# Shaping a minibinder for an FeS cluster biogenesis protein

The surface this binder covers on its target, a bacterial FeS cluster biogenesis domain-containing protein, consists mostly of beta strands and their adjoining loops. It offers backbone groups for hydrogen bonding, hydrophobic side chains for packing, and some charged neighbours.

Target sequence: MSIEEVEKQIQVINTYLSKCLWMDFEFIRMDGGDIVIAGRIDTSYDEFAINIEFGTPFYISSLLSWHLDDSKLFIKLIVGEEKQKIDDEYQIEKGNYIFTINAEGFGTAPIVIASKNIKVEIVNQNPF

Starting 93-residue minibinder: SAARSFFSDAFRAILAIAEATVERLAREGADDEVVIETPQGYRLTFRFDPDADPEAGLLHMRRRRDGSQAPPELIVPALGRAYRVEIVPADEQ

In silico complex, binder last:
Amino acid sequence: MSIEEVEKQIQVINTYLSKCLWMDFEFIRMDGGDIVIAGRIDTSYDEFAINIEFGTPFYISSLLSWHLDDSKLFIKLIVGEEKQKIDDEYQIEKGNYIFTINAEGFGTAPIVIASKNIKVEIVNQNPF
Amino acid sequence: SAARSFFSDAFRAILAIAEATVERLAREGADDEVVIETPQGYRLTFRFDPDADPEAGLLHMRRRRDGSQAPPELIVPALGRAYRVEIVPADEQ
């Protein structure tokens, strides 16, 4: 997956979530090839509004569930010298992208994911 | 396929079982290792972790050097205690 394709997925995620008043996130799937984080508007609803798939995950350090922090961008792609530092420190194999995710109640992003792919599916186009 | 997936369609149900079990263990003040099998065919191993943050649930996963995926580890808190939970298919060695 090219970096331009990754950046497009990031832009779609952040644009969608910047319009949300609230969103609760959890892991809904983790298997040998993928992990999926899903957001729902309210825990009383069975339906998810957004699904984010991380393909061929190499490294995950995450909360089990969290609330959207609407004061920050939800997800960042770490690039450049910062990426090289993280790759060296955590022994992340070449070909992995590094993502950080913000969560309500944290001053710095508490979630770090390294994977080869990222894909967003927006299920509810009008999250309020 | 489903045979290679540790957490496909069953993940949320397994997580709910793990959270309920940790709440019971924490209420009992259990320090010994506990192993259960779930209806979904997974074996959960619970170990009390006195050093883990008792306020936050965590998920850790990393690929091994040979490219295989290690079973994920959860840290599940309840009632001022936290437990590490290892999740594997019940028929794996």

The binder's third strand pairs with the target's F58–L64 stretch, while its first helix lies against target E26–R29. All structures and binding outcomes here come from computation, not experiment. Each mutant is made from, and compared with, the best design so far, called the working design.

## M61L

Binder M61, in the third strand, packs against target P57 and I60 and pairs with I60's backbone. Is the M61L mutant predicted to be the better binder?

No, it is predicted comparable, and methionine stays. Leucine keeps the I60 interactions but loses P57, while binder L59 leaves target M30. The lost packing seems dispensable here.

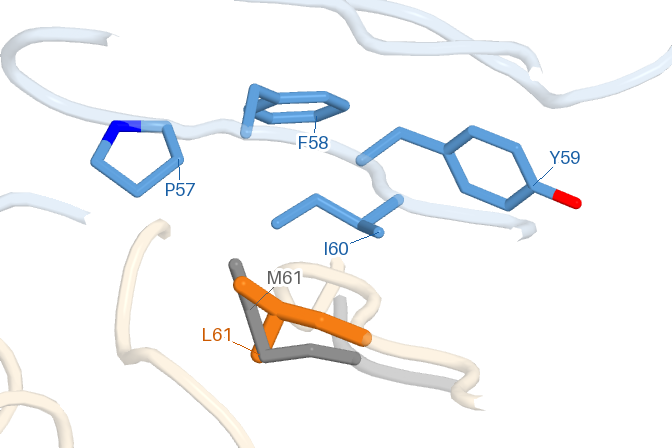
M61L beside target P57–I60, with the old side chain gray, the new one orange and target residues blue. Here and below, any dashes link polar atoms that lie close in one sampled model; some don't hold up in repeat predictions, and the text doesn't count them.

## R63Y

Further along that strand, R63 hydrogen-bonds to target P57's backbone and meets target F58 through backbone pairing and packing. Would R63Y make predicted binding worse or better?

Worse. No reliable bound arrangement emerges, so the new contacts are unknown. Tyrosine may be unable to reproduce arginine's flexible reach toward backbone oxygens.

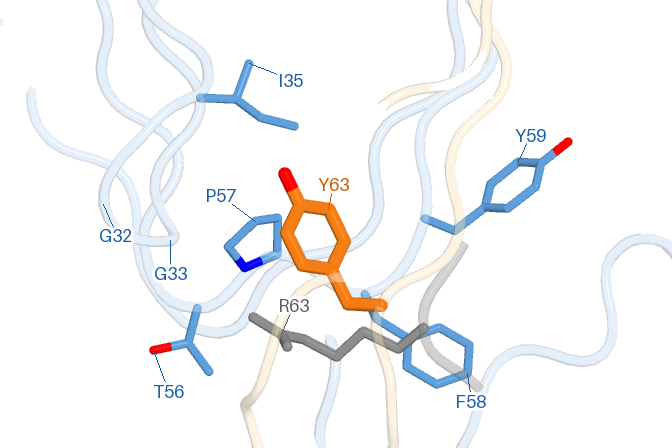
R63Y near target G32, P57 and F58.

## R63I

Isoleucine now replaces the same arginine beside target P57 and F58. Is R63I expected to outperform the working design?

No, it is expected to underperform. Its placement is also uncertain, but a side chain that cannot donate hydrogen bonds is plausibly a poor substitute.

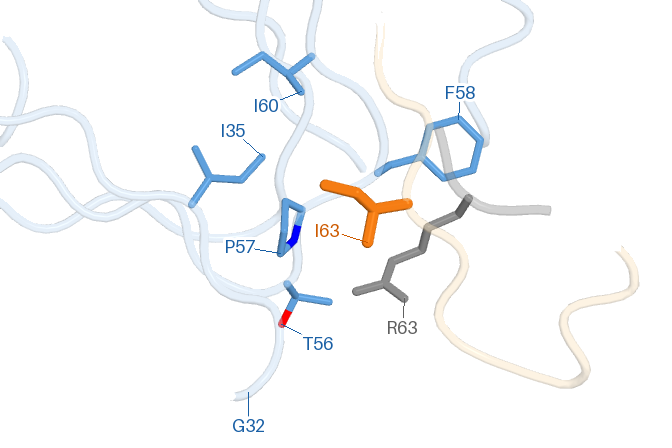
R63I near target G32, P57 and F58.

## S8G

Binder loop residue S8 only grazes target I28 and R29. Does S8G rank as better, worse or a tie in the predictions?

Better, and it joins the working design. G8 forms a backbone hydrogen bond with target M30, although binder F11 loses its packing against target R29. Glycine's flexibility probably lets the loop settle against the target strand.

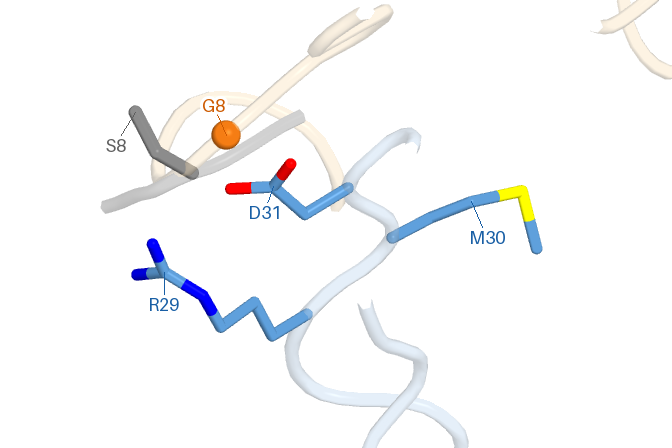
S8G beside target R29, M30 and D31.

## L74K

L74, in the binder's fourth strand, makes only glancing contact with target L64. Would L74K be expected to mature affinity?

No, predicted affinity erodes sharply, with no dependable bound structure. So slight a contact hardly explains this; perhaps the leucine supports the binder's own fold.

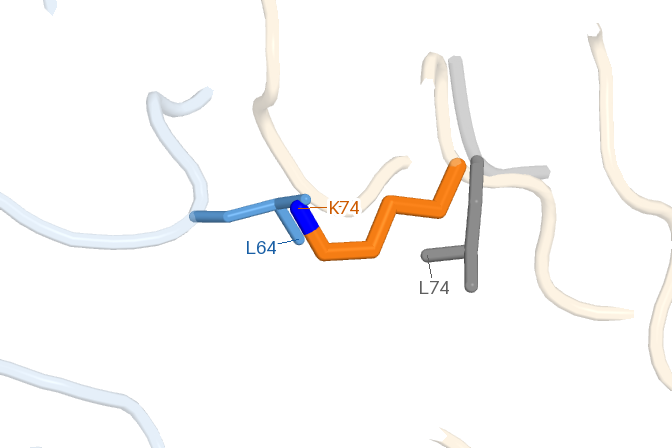
L74K near target L64, with the mutant overlaid on the earlier design's pose.

## M61F

Binder M61 still rests against target P57 and I60. How does an aromatic replacement, M61F, affect modelled recognition?

Recognition looks essentially the same, so methionine remains. Phenylalanine keeps the existing interactions and adds target F58 and Y59. Together with M61L, this suggests that several hydrophobic shapes serve equally well, and that extra contacts need not help.

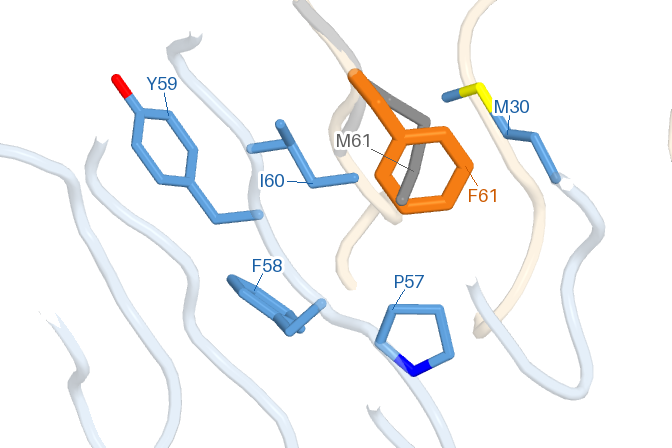
M61F beside target M30 and P57–I60.

## F7H, L58K and R62H

Binder loop residue F7 packs against target M30 and bonds to its backbone. In the third strand, L58 touches target L63, while R62 lies on target Y59 and hydrogen-bonds to the target backbone at Y90 and Q91. Is the mutant combining F7H, L58K and R62H predicted to bind better?

No, it is predicted worse. H7 and K58 barely reach the target. H62 keeps Y59 and Y90 and adds target F58, but loses Q91, and binder R63 loses a bond to target G32. The losses may add up, though no single change can be blamed.

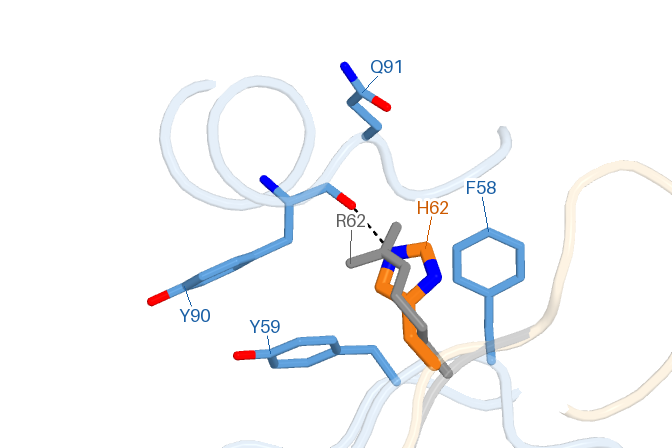
R62H among target F58, Y59, Y90 and Q91.

## L59P

Third-strand L59 nestles among target F27, M30, I60 and L64 and pairs with target S62's backbone. Would L59P be expected to weaken or strengthen binding?

Weaken it greatly, and the complex cannot be modelled with confidence. Proline lacks a backbone amide hydrogen and fits strands poorly, so it probably disrupts both pairing and packing.

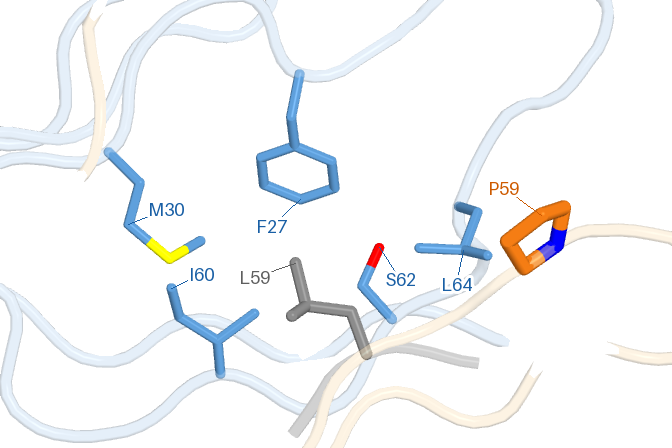
L59P overlaid on the earlier design's pose, near target F27, M30, I60, S62 and L64.

## Q69L

Binder loop residue Q69 skims target D31 and G32. Does Q69L outperform the working design in predicted binding?

Yes, and it is carried forward. Leucine packs against both residues, and binder M61 gains contact with target I35. A nonpolar side chain may settle here more readily because it has no hydrogen bonds to water to give up.

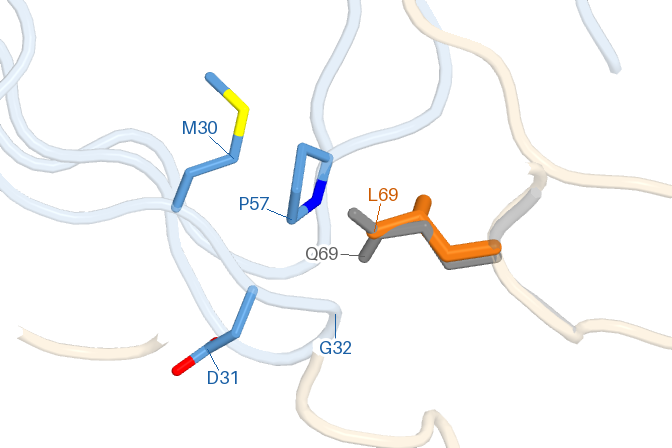
Q69L beside target M30, D31, G32 and P57.

## A56I

A56, in the loop before the binder's third strand, has no consistent target contact. Is the prediction for A56I better, worse or a tie?

Better, so the change is kept. Isoleucine reaches target F106, and binder L59 gains packing against target L64. The larger side chain seems to reach hydrophobic surface that alanine cannot.

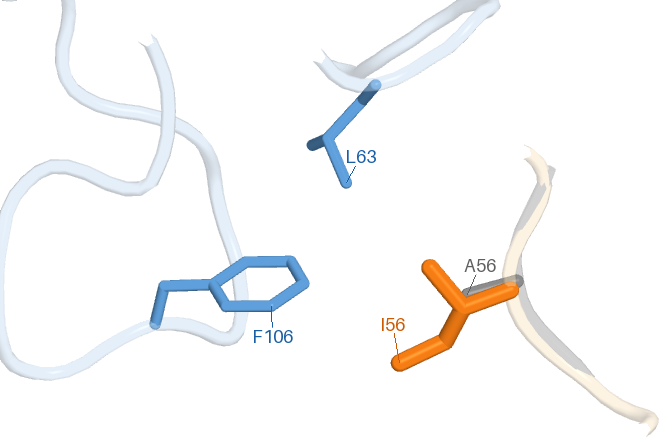
A56I near target L63 and F106.

## R63I in the updated working design

Binder R63 now hydrogen-bonds to the target backbone at G32 and P57, besides pairing with and packing against target F58. Would R63I count as affinity-maturing in this setting?

No, computed affinity falls steeply. Isoleucine keeps the F58 interactions and touches P57, but the hydrogen bonds to G32 and P57 disappear, and binder L59 loses target I60 and L64. Hydrophobic contact apparently cannot replace arginine's polar anchoring.

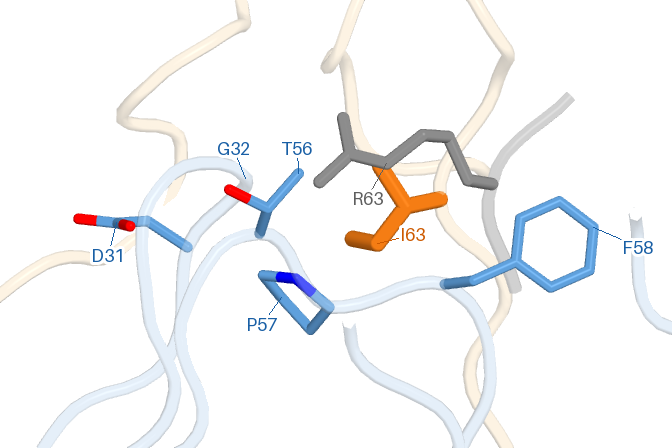
R63I near target D31, G32 and T56–F58.

## G57F

Just before the third strand, binder G57 shares a backbone hydrogen bond with target L64. What does G57F do to predicted recognition?

Recognition suffers badly. Phenylalanine packs against L64 but loses the bond, while binder F11 and R12 lose target F27 and I28, respectively. A side chain here may shift the whole binder.

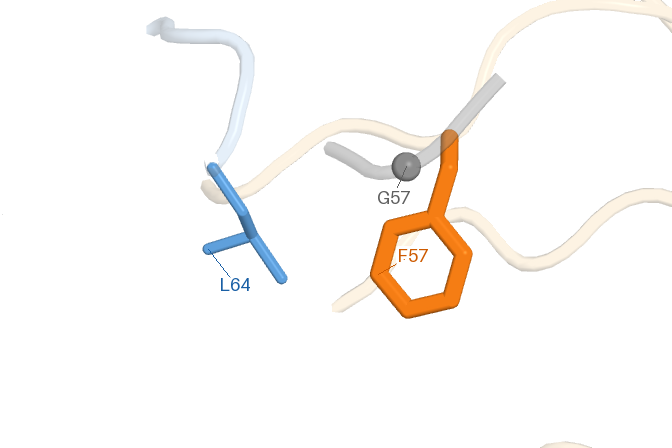
G57F beside target L64.

## F7V

Binder F7 meets target M30 through packing and a backbone hydrogen bond. Is F7V predicted to give a better binder?

No, a comparable one, and phenylalanine stays. Valine only brushes M30, which suggests that this loop position's contacts are not essential.

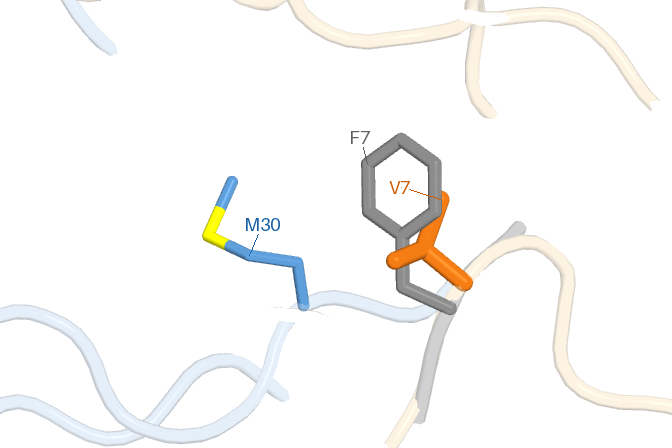
F7V beside target M30.

## L59F

Binder L59 now sits against target M30, I60 and L64, pairing with target S62. Would L59F make modelled binding worse or better?

Worse. Phenylalanine keeps all these contacts, but binder M61 loses target M30. The contacts explain little, although the ring may crowd a site that fits leucine.

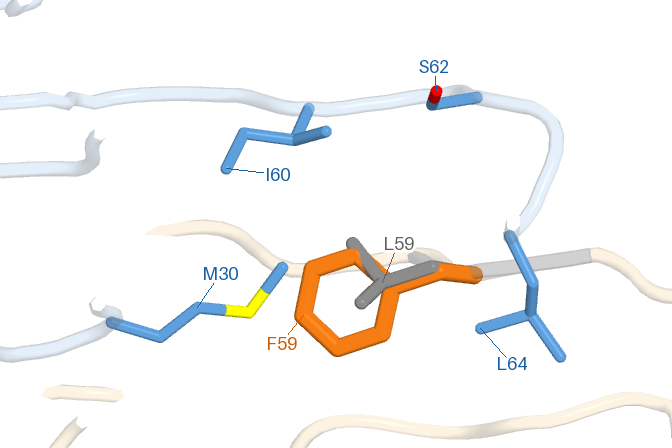
L59F among target M30, I60, S62 and L64.

## F6L, F11S and R63A

Binder loop residue F6 grazes target M30 and D31, first-helix F11 packs against target F27 and M30, and R63 bonds to target G32, P57 and F58. Are F6L, F11S and R63A together expected to outperform the working design?

No, they are predicted to underperform. L6 has no stable contact, S11 has only faint ones, and A63 retains just F58. Binder L15 and L69 gain target M30 and P57, respectively. Lost aromatic packing and arginine bonds probably outweigh those gains, but the changes cannot be separated.

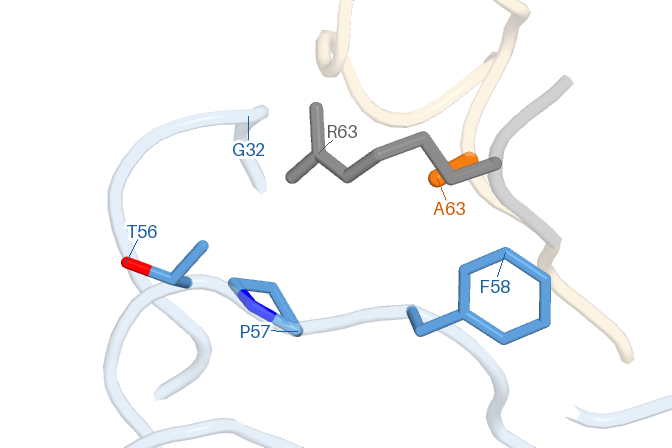
R63A near target G32 and T56–F58.

## R12W

First-helix R12 forms a salt bridge with target E26 and packs against target I28 and F48, close to the like-charged target R40. Does R12W compute as better, worse or a tie?

Worse. Tryptophan packs against target F27 and I28 but gives up E26 and F48. Those interactions seem to be worth more than relief from the nearby positive charge.

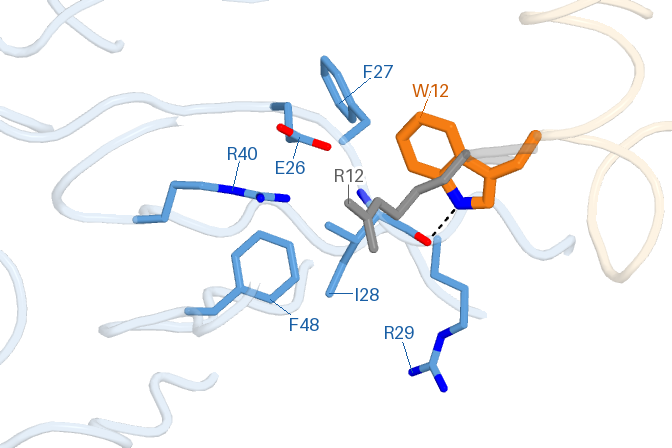
R12W among target E26–R29, R40 and F48.

## S5A, F6N and I75T

These binder positions all touch lightly: loop residue S5 at target D31, F6 at target M30 and D31, and fourth-strand I75 at target L64. Would S5A, F6N and I75T together mature affinity?

Yes, predicted affinity rises, and all three are kept. A5 forms a backbone hydrogen bond with target G32, while N6 and T75 stay peripheral. Binder F11 regains target R29, and binder I56 loses target F106. A better-seated loop may explain the gain, though no change is tested alone.

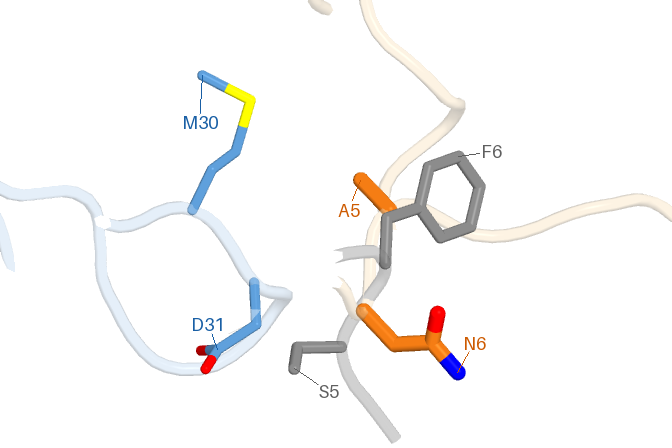
S5A and F6N near target M30 and D31, with the old binder overlaid on the new pose.

## G57R

Binder G57 still pairs with the backbone of target L64. How does G57R affect modelled recognition?

Recognition suffers greatly. Arginine keeps the bond and packs against L64, yet binder A5 and F7 lose their backbone bonds to target G32 and M30, and binder D9 loses its salt bridge with target R29. As with G57F, distant contacts give way, suggesting that the overall fit depends on glycine's small size or flexibility.

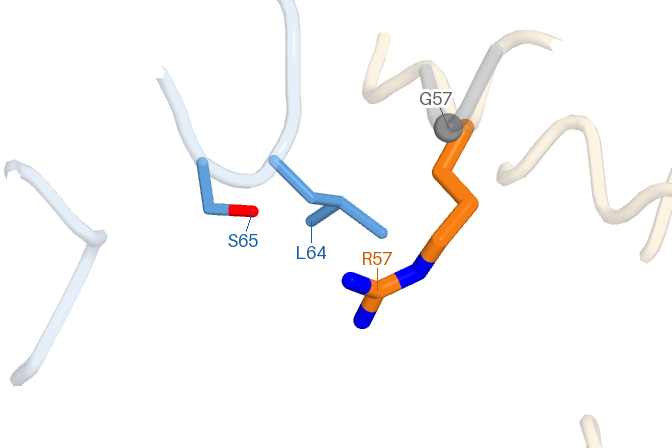
G57R beside target L64 and S65.

## What this target wants from a binder

The best design carries S5A, F6N, S8G, A56I, Q69L and I75T. It is predicted to bind far better than the start, and its interface is modelled with confidence.

Final sequence: SAARANFGDAFRAILAIAEATVERLAREGADDEVVIETPQGYRLTFRFDPDADPEIGLLHMRRRRDGSLAPPELTVPALGRAYRVEIVPADEQ

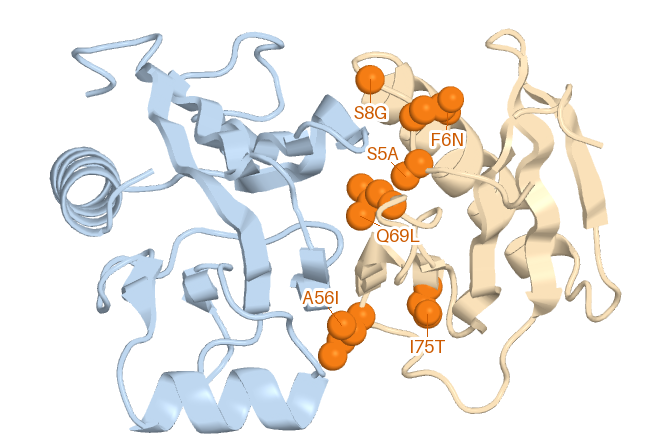
The final complex, with the target pale blue, the binder pale orange and side chains that differ from the start as orange spheres.

The predictions favor backbone pairing from binder positions 57, 59, 61 and 63 to target L64, S62, I60 and F58. Along this stretch they prefer glycine at 57, leucine at 59 and arginine at 63, which reaches the target backbone at G32 and P57. Position 61 accepts methionine, leucine or phenylalanine.

They also favor a binder loop that bonds to the backbone of target M30 and G32, helped by glycine at 8, and an arginine at 12 facing target E26. Hydrophobic side chains at binder positions 56 and 69 each help when introduced, although the contact between 56 and target F106 does not persist.

Within the binder, the predictions argue against bulky side chains at 57, proline or phenylalanine at 59, lysine at 74, and exchanging the arginines at 12 and 63 for hydrophobic bulk.